# Side-chain edits in a minibinder against a PepSY domain-containing protein

A lone tryptophan marks the binding site on the target, a PepSY domain-containing protein from Mesorhizobium sp. YM1C-6-2. It lies among aliphatic and aromatic side chains on a surface built mainly of strands, which a 77-residue minibinder meets with an N-terminal loop, strands and helices.

Target sequence: MTANPAPAQNFCAARAEMVKSLADKFKENPTAVGQIDGSAVIEVFVSEKGSWTILATDTNGQSCVVSAGEGFEFNVAALGEGA

Starting binder sequence: SSDEIFLLALQESVDENGKRRYRAPVLEIYRENGKPKFRAKAAFDISEDEADELRRAREGDPKELERFLRKARRRLQ

Structure prediction before any mutation:
């Protein structure tokens, strides 16, 4: 049994549609954004219950699911913000 | 830390004087027991205008996100 397609080839759509679907179906909202190799945008969406989804979006605006899971948290006390 | 992935979150808070602060935590993805997890490596202050820009870019097209990330990356060196 596979919980999620490993190469996110099967779950791709225009970014706006993916964002809406994550918000509507999973209550997951944009939380973090980054890049892979300077060309693809990576976005992490998280719900209040801790579910999360990572999308990769190319320069043409196609977003594909990279990974998804549960138990999202980051340790704010461990931030290296100059403490 | 890897230069290949640079993840930025947004935090809003209120400081000890009641003034709103906006911060951008830099996140790292790591694996714990085979499962992906997130941790903050650092954070830097951003302006309210920059926070608004990020919010709008997340609602817009990916080129707006890329422009924001390029600016943020320069601040991190």
């Amino acid at each position: 049994m596979t919980a999620n397609p490993a190469p996110a080839q099967n779950f791709c759509a225009a970014r706006a549609e993916m964002v809406k679907s994550l918000a509507d179906k999973f209550k997951e909202n944009p939380t973090a954004v980054g890049q892979i190799d300077g060309s693809a945008v990576i976005e992490v969406f998280v719900s209040e219950k801790g579910s999360w989804t990572i999308l990769a979006t190319d320069t043409n605006g196609q977003s594909c699911v990279v990974s998804a899971g549960e138990g999202f948290e980051f340790n704010v006390a461990a931030l290296g913000e100059g403490a | 830390s890897s230069d290949e992935i640079f993840l930025l979150a947004l935090q809003e808070s209120v400081d000890e004087n009641g003034k709103r602060r906006y911060r951008a935590p830099v996140l790292e993805i790591y694996r714990e027991n085979g499962k992906p997890k997130f941790r903050a490596k650092a954070a830097f202050d951003i302006s309210e205008d920059e926070a608004d820009e990020l919010r709008r870019a997340r609602e817009g097209d990916p080129k707006e996100l890329e422009r924001f990330l390029r600016k943020a990356r320069r601040r991190l060196q």

All structures and outcomes here are computed predictions, plausible but untested by measurement. Each mutant is compared with the parent sequence, meaning the best design so far, and edits always refer to the binder.

## R23→F/L27→F

Both edits fall in the binder's second strand, where R23 forms a salt bridge with target E81 and L27 rests against target F74. Compared with the parent sequence, the mutant is predicted to bind worse and is set aside. It cannot be placed reliably on the target. Loss of the charge pair and crowding near F74 are both possible causes.

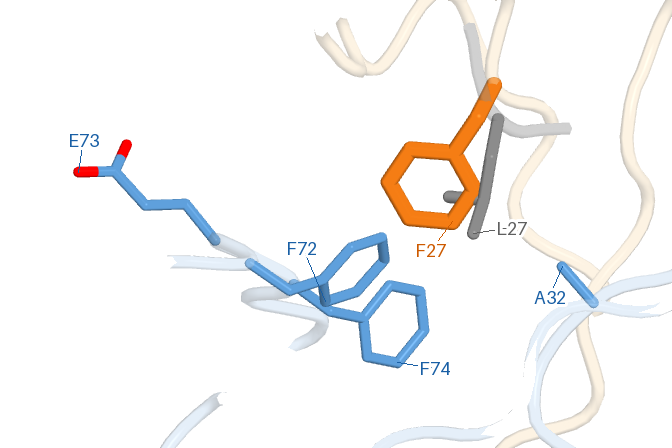
L27→F beside target A32, F72, E73 and F74, with the old side chain gray, the new one orange and target residues blue. These views use one predicted model apiece and draw its polar contacts as dashes; the text follows the consensus of the predictions, so the two can differ.

## L7→M/R39→W

Binder L7, in the N-terminal loop, lies against target V33, I42 and V44, while R39 in the third strand grazes target F74. The computed verdict is that the pair destabilizes binding, so neither edit is kept. No dependable bound arrangement emerges to show whether the flexible methionine or the bulky tryptophan is responsible.

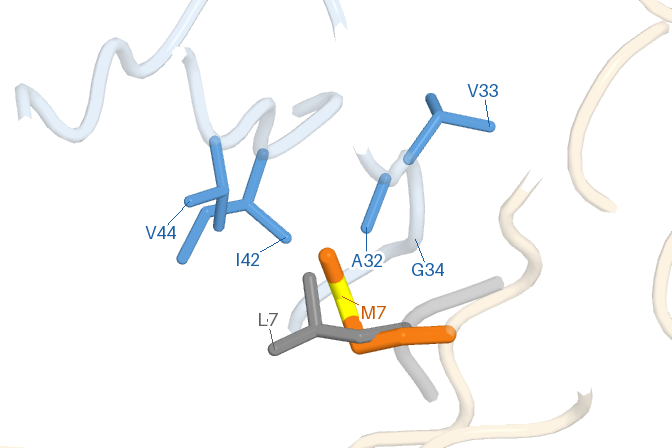
L7→M with target V33, I42 and V44.

## E66→L

Binder E66, in the second helix, only skims target Q35 and G38. Following E66→L, predicted binding is enhanced, and the mutant becomes the parent sequence. The leucine settles against target G38, S39, A40 and V41, and binder R58 gains a salt bridge with target E43. Leucine probably suits this turn and the small nonpolar residues after it because it can cover them without the cost of stripping water from a carboxylate.

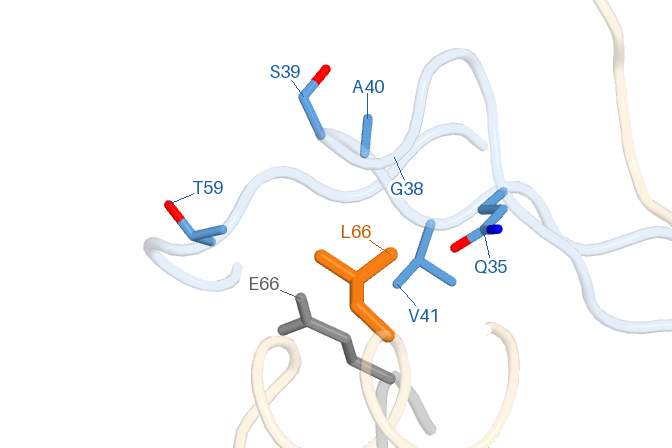
E66→L with target Q35, G38, S39, A40 and V41.

## L8→Y/F38→W

Binder L8 makes a backbone-to-backbone hydrogen bond with target V33, and F38, in the third strand, sits among target V44, W52, I54 and F72. Set against the parent sequence, the mutant's modelled binding is judged far worse, and it is discarded. Its position on the target is uncertain. Tryptophan may fit the hydrophobic patch less well than phenylalanine, but the tyrosine could also contribute.

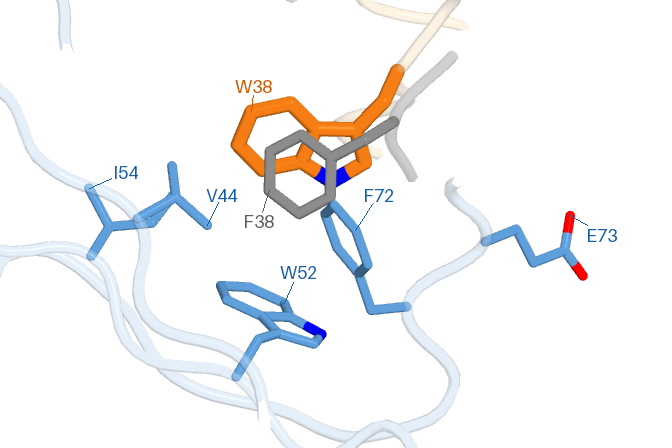
F38→W with target V44, W52, I54 and F72.

## L7→F/L8→I

In the binder's loop, L7 now contacts target A32, V33 and V44, while L8 bonds to the V33 backbone. The change is predicted to be destabilizing for binding, and the parent sequence stands. Binder I8 preserves the hydrogen bond, but F7 meets target G34 and I42 instead of the leucine's partners. This shift suggests that a rigid ring sits awkwardly there, although an effect of the β-branched isoleucine cannot be excluded.

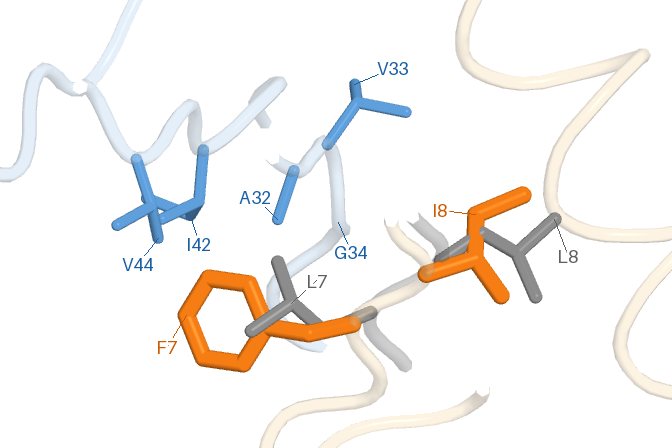
L7→F/L8→I with target A32, V33, G34, I42 and V44.

## A9→G

Binder loop residue A9 lightly brushes target T31, A32 and F74. With its methyl group removed, computed binding is essentially unaltered, and alanine is retained. Glycine keeps a faint contact with target T31, and new contacts appear elsewhere, including binder F38 with target A32. The methyl apparently contributes little.

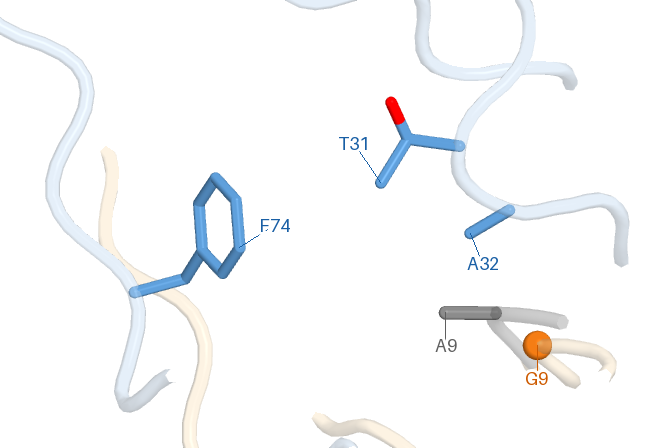
A9→G with target T31, A32 and F74.

## L8→E/A43→N

Binder L8 supplies the backbone bond to target V33, whereas A43, in the third strand, has no persistent partner. The mutant is judged far worse than the parent sequence in predicted binding and is dropped. No trustworthy complex is obtained. A carboxylate beside the nonpolar target A32 and V33 is a plausible liability, though its effect is not separated from that of the asparagine.

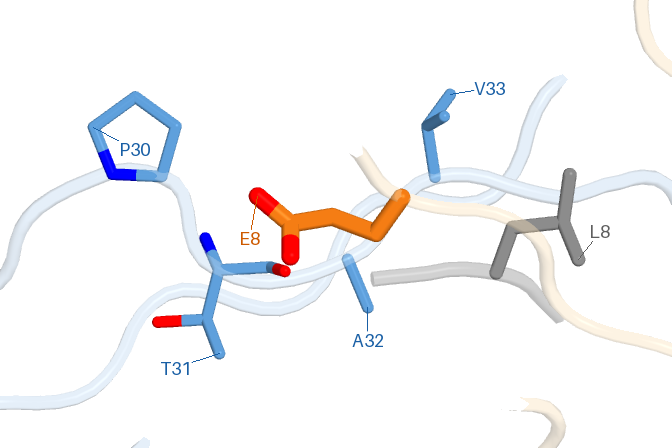
L8→E, laid onto the earlier design's pose, with target P30, T31, A32 and V33.

## K41→V/L65→A

Binder K41, in the third strand, makes no lasting contact, while L65 in the second helix leans on target V33 and V41. The modelled verdict is stabilizing for binding, and both edits enter the parent sequence. The new valine just reaches target L79, and the alanine still meets target V41. Binder R58 gains a hydrogen bond to the target P30 backbone but loses its salt bridge with target E43, and the backbone of binder E59 bonds to target R15. A smaller residue at position 65 may let the helices settle differently, but either edit could account for the gain.

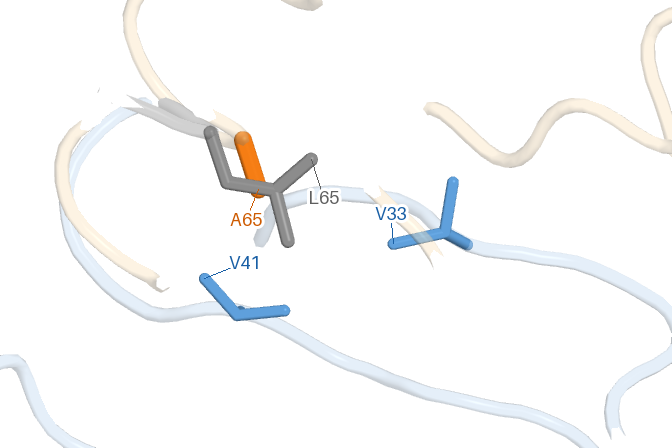
L65→A with target V33 and V41.

## A9→Q

Binder A9 sits at the fringe of target T31 and A32. Following A9→Q, expected binding is reduced, so alanine stays. Glutamine makes only glancing contact with target T31 and F74, while binder P25 loses target F74 and binder R58 loses its bond to target P30. Since glycine is tolerated, the likely difficulty is accommodating a longer polar side chain that finds no hydrogen-bond partner.

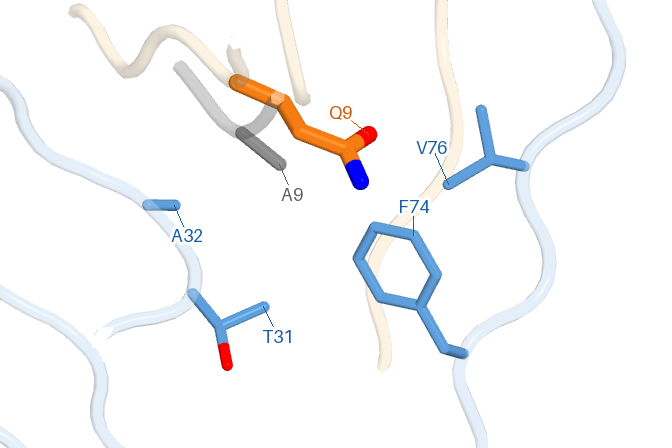
A9→Q with target T31, A32, F74 and V76.

## I29→M

Binder I29, in the second strand, is in marginal contact with target I54. Weighed against the parent sequence, the mutant is predicted to bind worse and is not adopted. Methionine touches I54 just as lightly, so the contacts do not explain the result. Isoleucine's stronger preference for strands may matter.

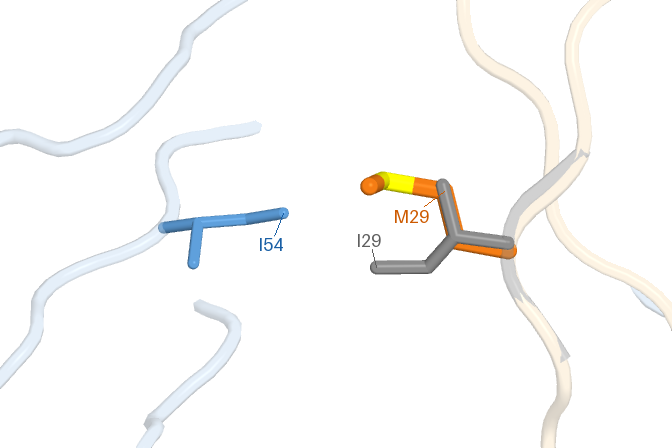
I29→M with target I54.

## L54→W

From the binder's first helix, L54 just reaches target V33. The edit is computed to destabilize binding, and leucine remains. Tryptophan makes fuller contact with target T31 and V33, but binder I5 parts from target I42, and hydrogen bonds from binder E59 to target R15 and from binder R70 to target G38 disappear. The large ring seems to gain local packing at the expense of the wider fit.

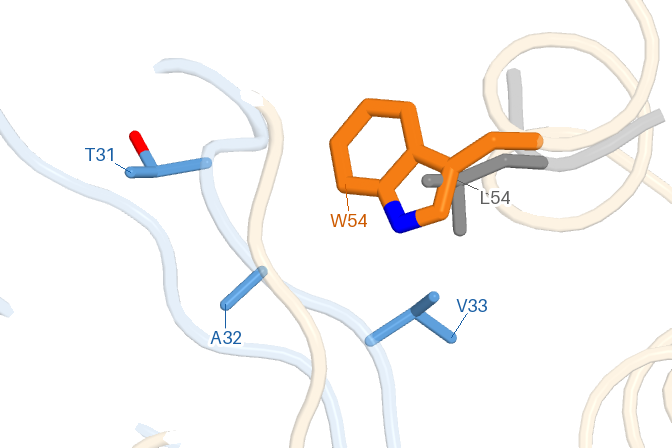
L54→W with target T31, A32 and V33.

## F6→P/D61→G

Binder F6 shares a backbone hydrogen bond with target Q35, while D61, in the loop between the helices, has no stable contact. After these edits, predicted binding is enhanced, and both are carried forward. Proline, which lacks an amide hydrogen, gives up that bond and only skims target V33 to Q35, while glycine grazes target R15. Binder L7 takes over target I42 from binder I5, which gains target G34. Proline may preorganize its loop, and glycine may ease the turn between the helices, but their contributions are unresolved.

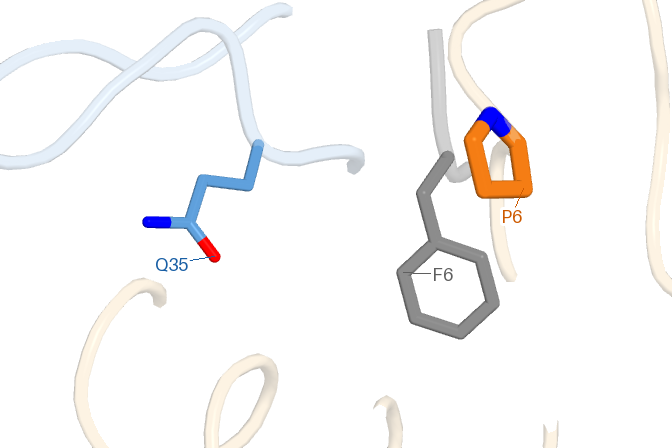
F6→P with target Q35.

## F44→W/L69→K

Binder F44, in the third strand, has no consistent partner, whereas L69 in the second helix covers target V33, G34 and Q35. Relative to the parent sequence, modelled binding is judged far worse, and the mutant is rejected. The tryptophan likewise finds no partner. Lysine contacts and hydrogen-bonds to Q35 but abandons V33 and G34. A polar bond is probably poor compensation for that nonpolar cover, although the tryptophan could also disturb the binder's fold.

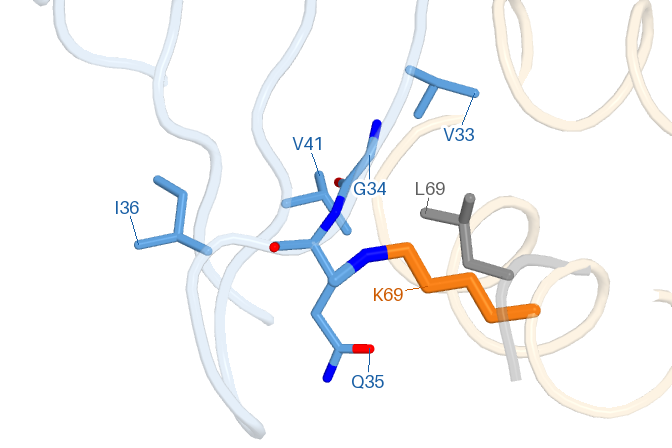
L69→K with target V33, G34 and Q35.

## L8→F/P36→M

Binder L8 holds the backbone of target V33, and P36, in the third strand, rests on target W52. The predicted effect on binding is stabilizing, making this mutant the parent sequence. Phenylalanine keeps the backbone bond, and methionine spans target W52 and S67. Its longer reach, or the removal of proline from a strand, could explain the gain. The phenylalanine may also help, though it shows no new contact.

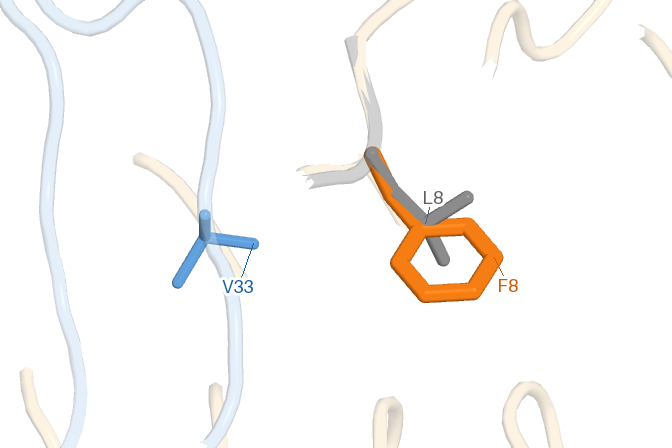
L8→F with target V33.

## Q11→Y/F38→W

Binder Q11, in the first strand, brushes target F74, and F38 occupies the patch formed by target V44, W52, I54 and F72. Following the two edits, computed binding is reduced, and neither is retained. Tyrosine lies against target V76, and tryptophan keeps the phenylalanine's partners, so the contacts offer no clear cause. Both mutants carrying F38→W fare worse, which hints at a size limit, although the edit is never tested alone.

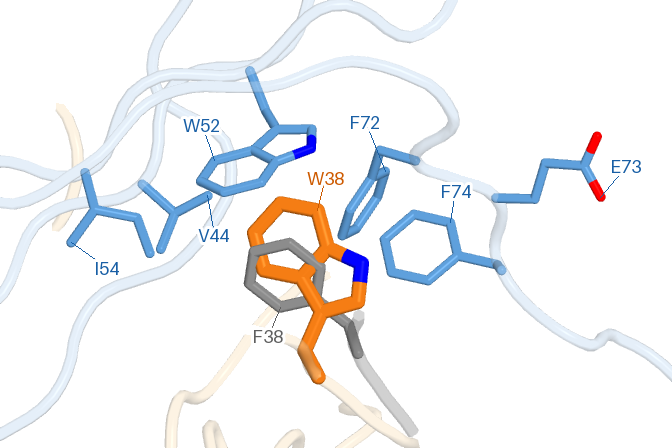
F38→W with target V44, W52, I54, F72 and F74.

## L69→M

Binder L69 lies across target V33, G34 and Q35. Assessed against the parent sequence, the mutant is about equivalent in predicted binding, and leucine is kept. Methionine covers the same residues, while binder A40 gains target V76 and binder R58 gains target V33. Taken with the lysine mutant, this suggests that nonpolar character matters more here than exact shape.

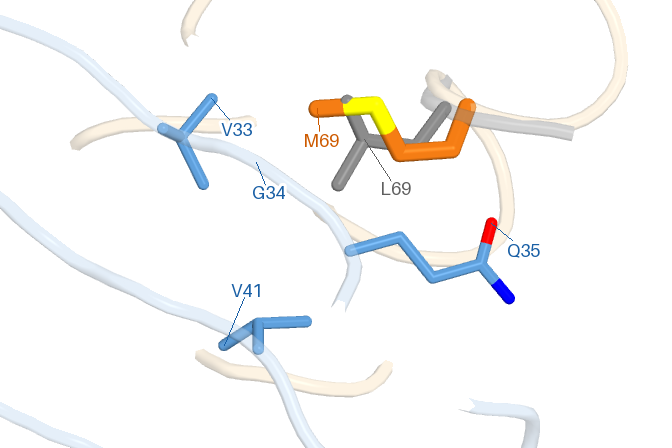
L69→M with target V33, G34, Q35 and V41.

## F8→L/G61→D

These edits restore two starting residues, replacing binder F8, which bonds to the target V33 backbone, and G61, which grazes target R15. The computed verdict is strongly destabilizing for binding, so the parent sequence is unchanged. Leucine keeps the bond, but aspartate makes no lasting contact, despite a charge complementary to R15. Binder I5 also loses target G34, and binder L66 loses target G38. At least one of F8 and G61 therefore appears important, perhaps through loop conformation.

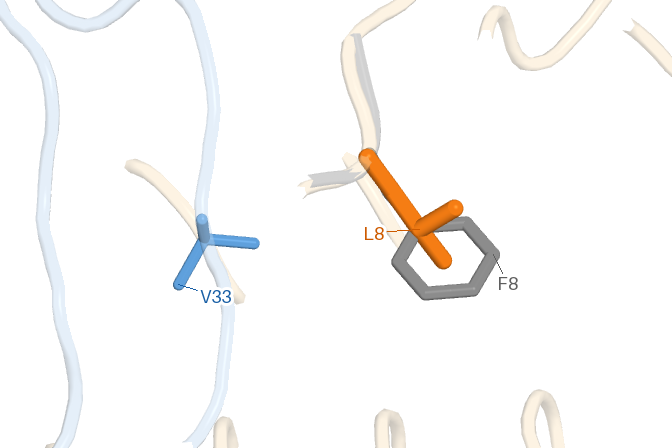
F8→L with target V33.

## The resulting design and the target's preferences

The best design carries F6→P/L8→F/P36→M/K41→V/D61→G/L65→A/E66→L. It is predicted to bind far better than the starting design, and its interface is modelled with confidence.

Final binder sequence: SSDEIPLFALQESVDENGKRRYRAPVLEIYRENGKMKFRAVAAFDISEDEADELRRAREGGPKEALRFLRKARRRLQ

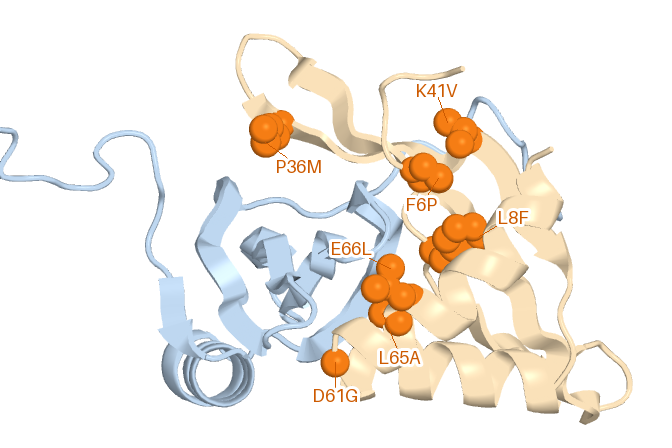
The whole final complex, with the target pale blue, the binder pale orange and side chains that differ from the start as orange spheres.

The predictions favor a largely nonpolar binder face supported by backbone hydrogen bonds. On the binder's strands, F38 and M36 cover the patch around target W52, I29 meets target I54, and L27 and A40 meet target F74. In the binder's loop, aliphatic I5 and L7 contact target I42, and F8 pairs with the backbone of target V33. Binder R58 hydrogen-bonds to target R15 and T31, and binder P62 and K63 rest against target T59.

In the binder's second helix, the predictions favor leucine over glutamate at 66, the only gain traced to a single edit, and either leucine or methionine at 69. Binder P6, F8, M36, V41, G61 and the small A65 are favored as members of paired edits.

The predictions disfavor glutamine at binder position 9, methionine at 29 and tryptophan at 54. Less directly, because the evidence comes from pairs, they also discourage charge at 8 or 69, replacement of L7 by methionine or phenylalanine, and enlargement of F38 to tryptophan.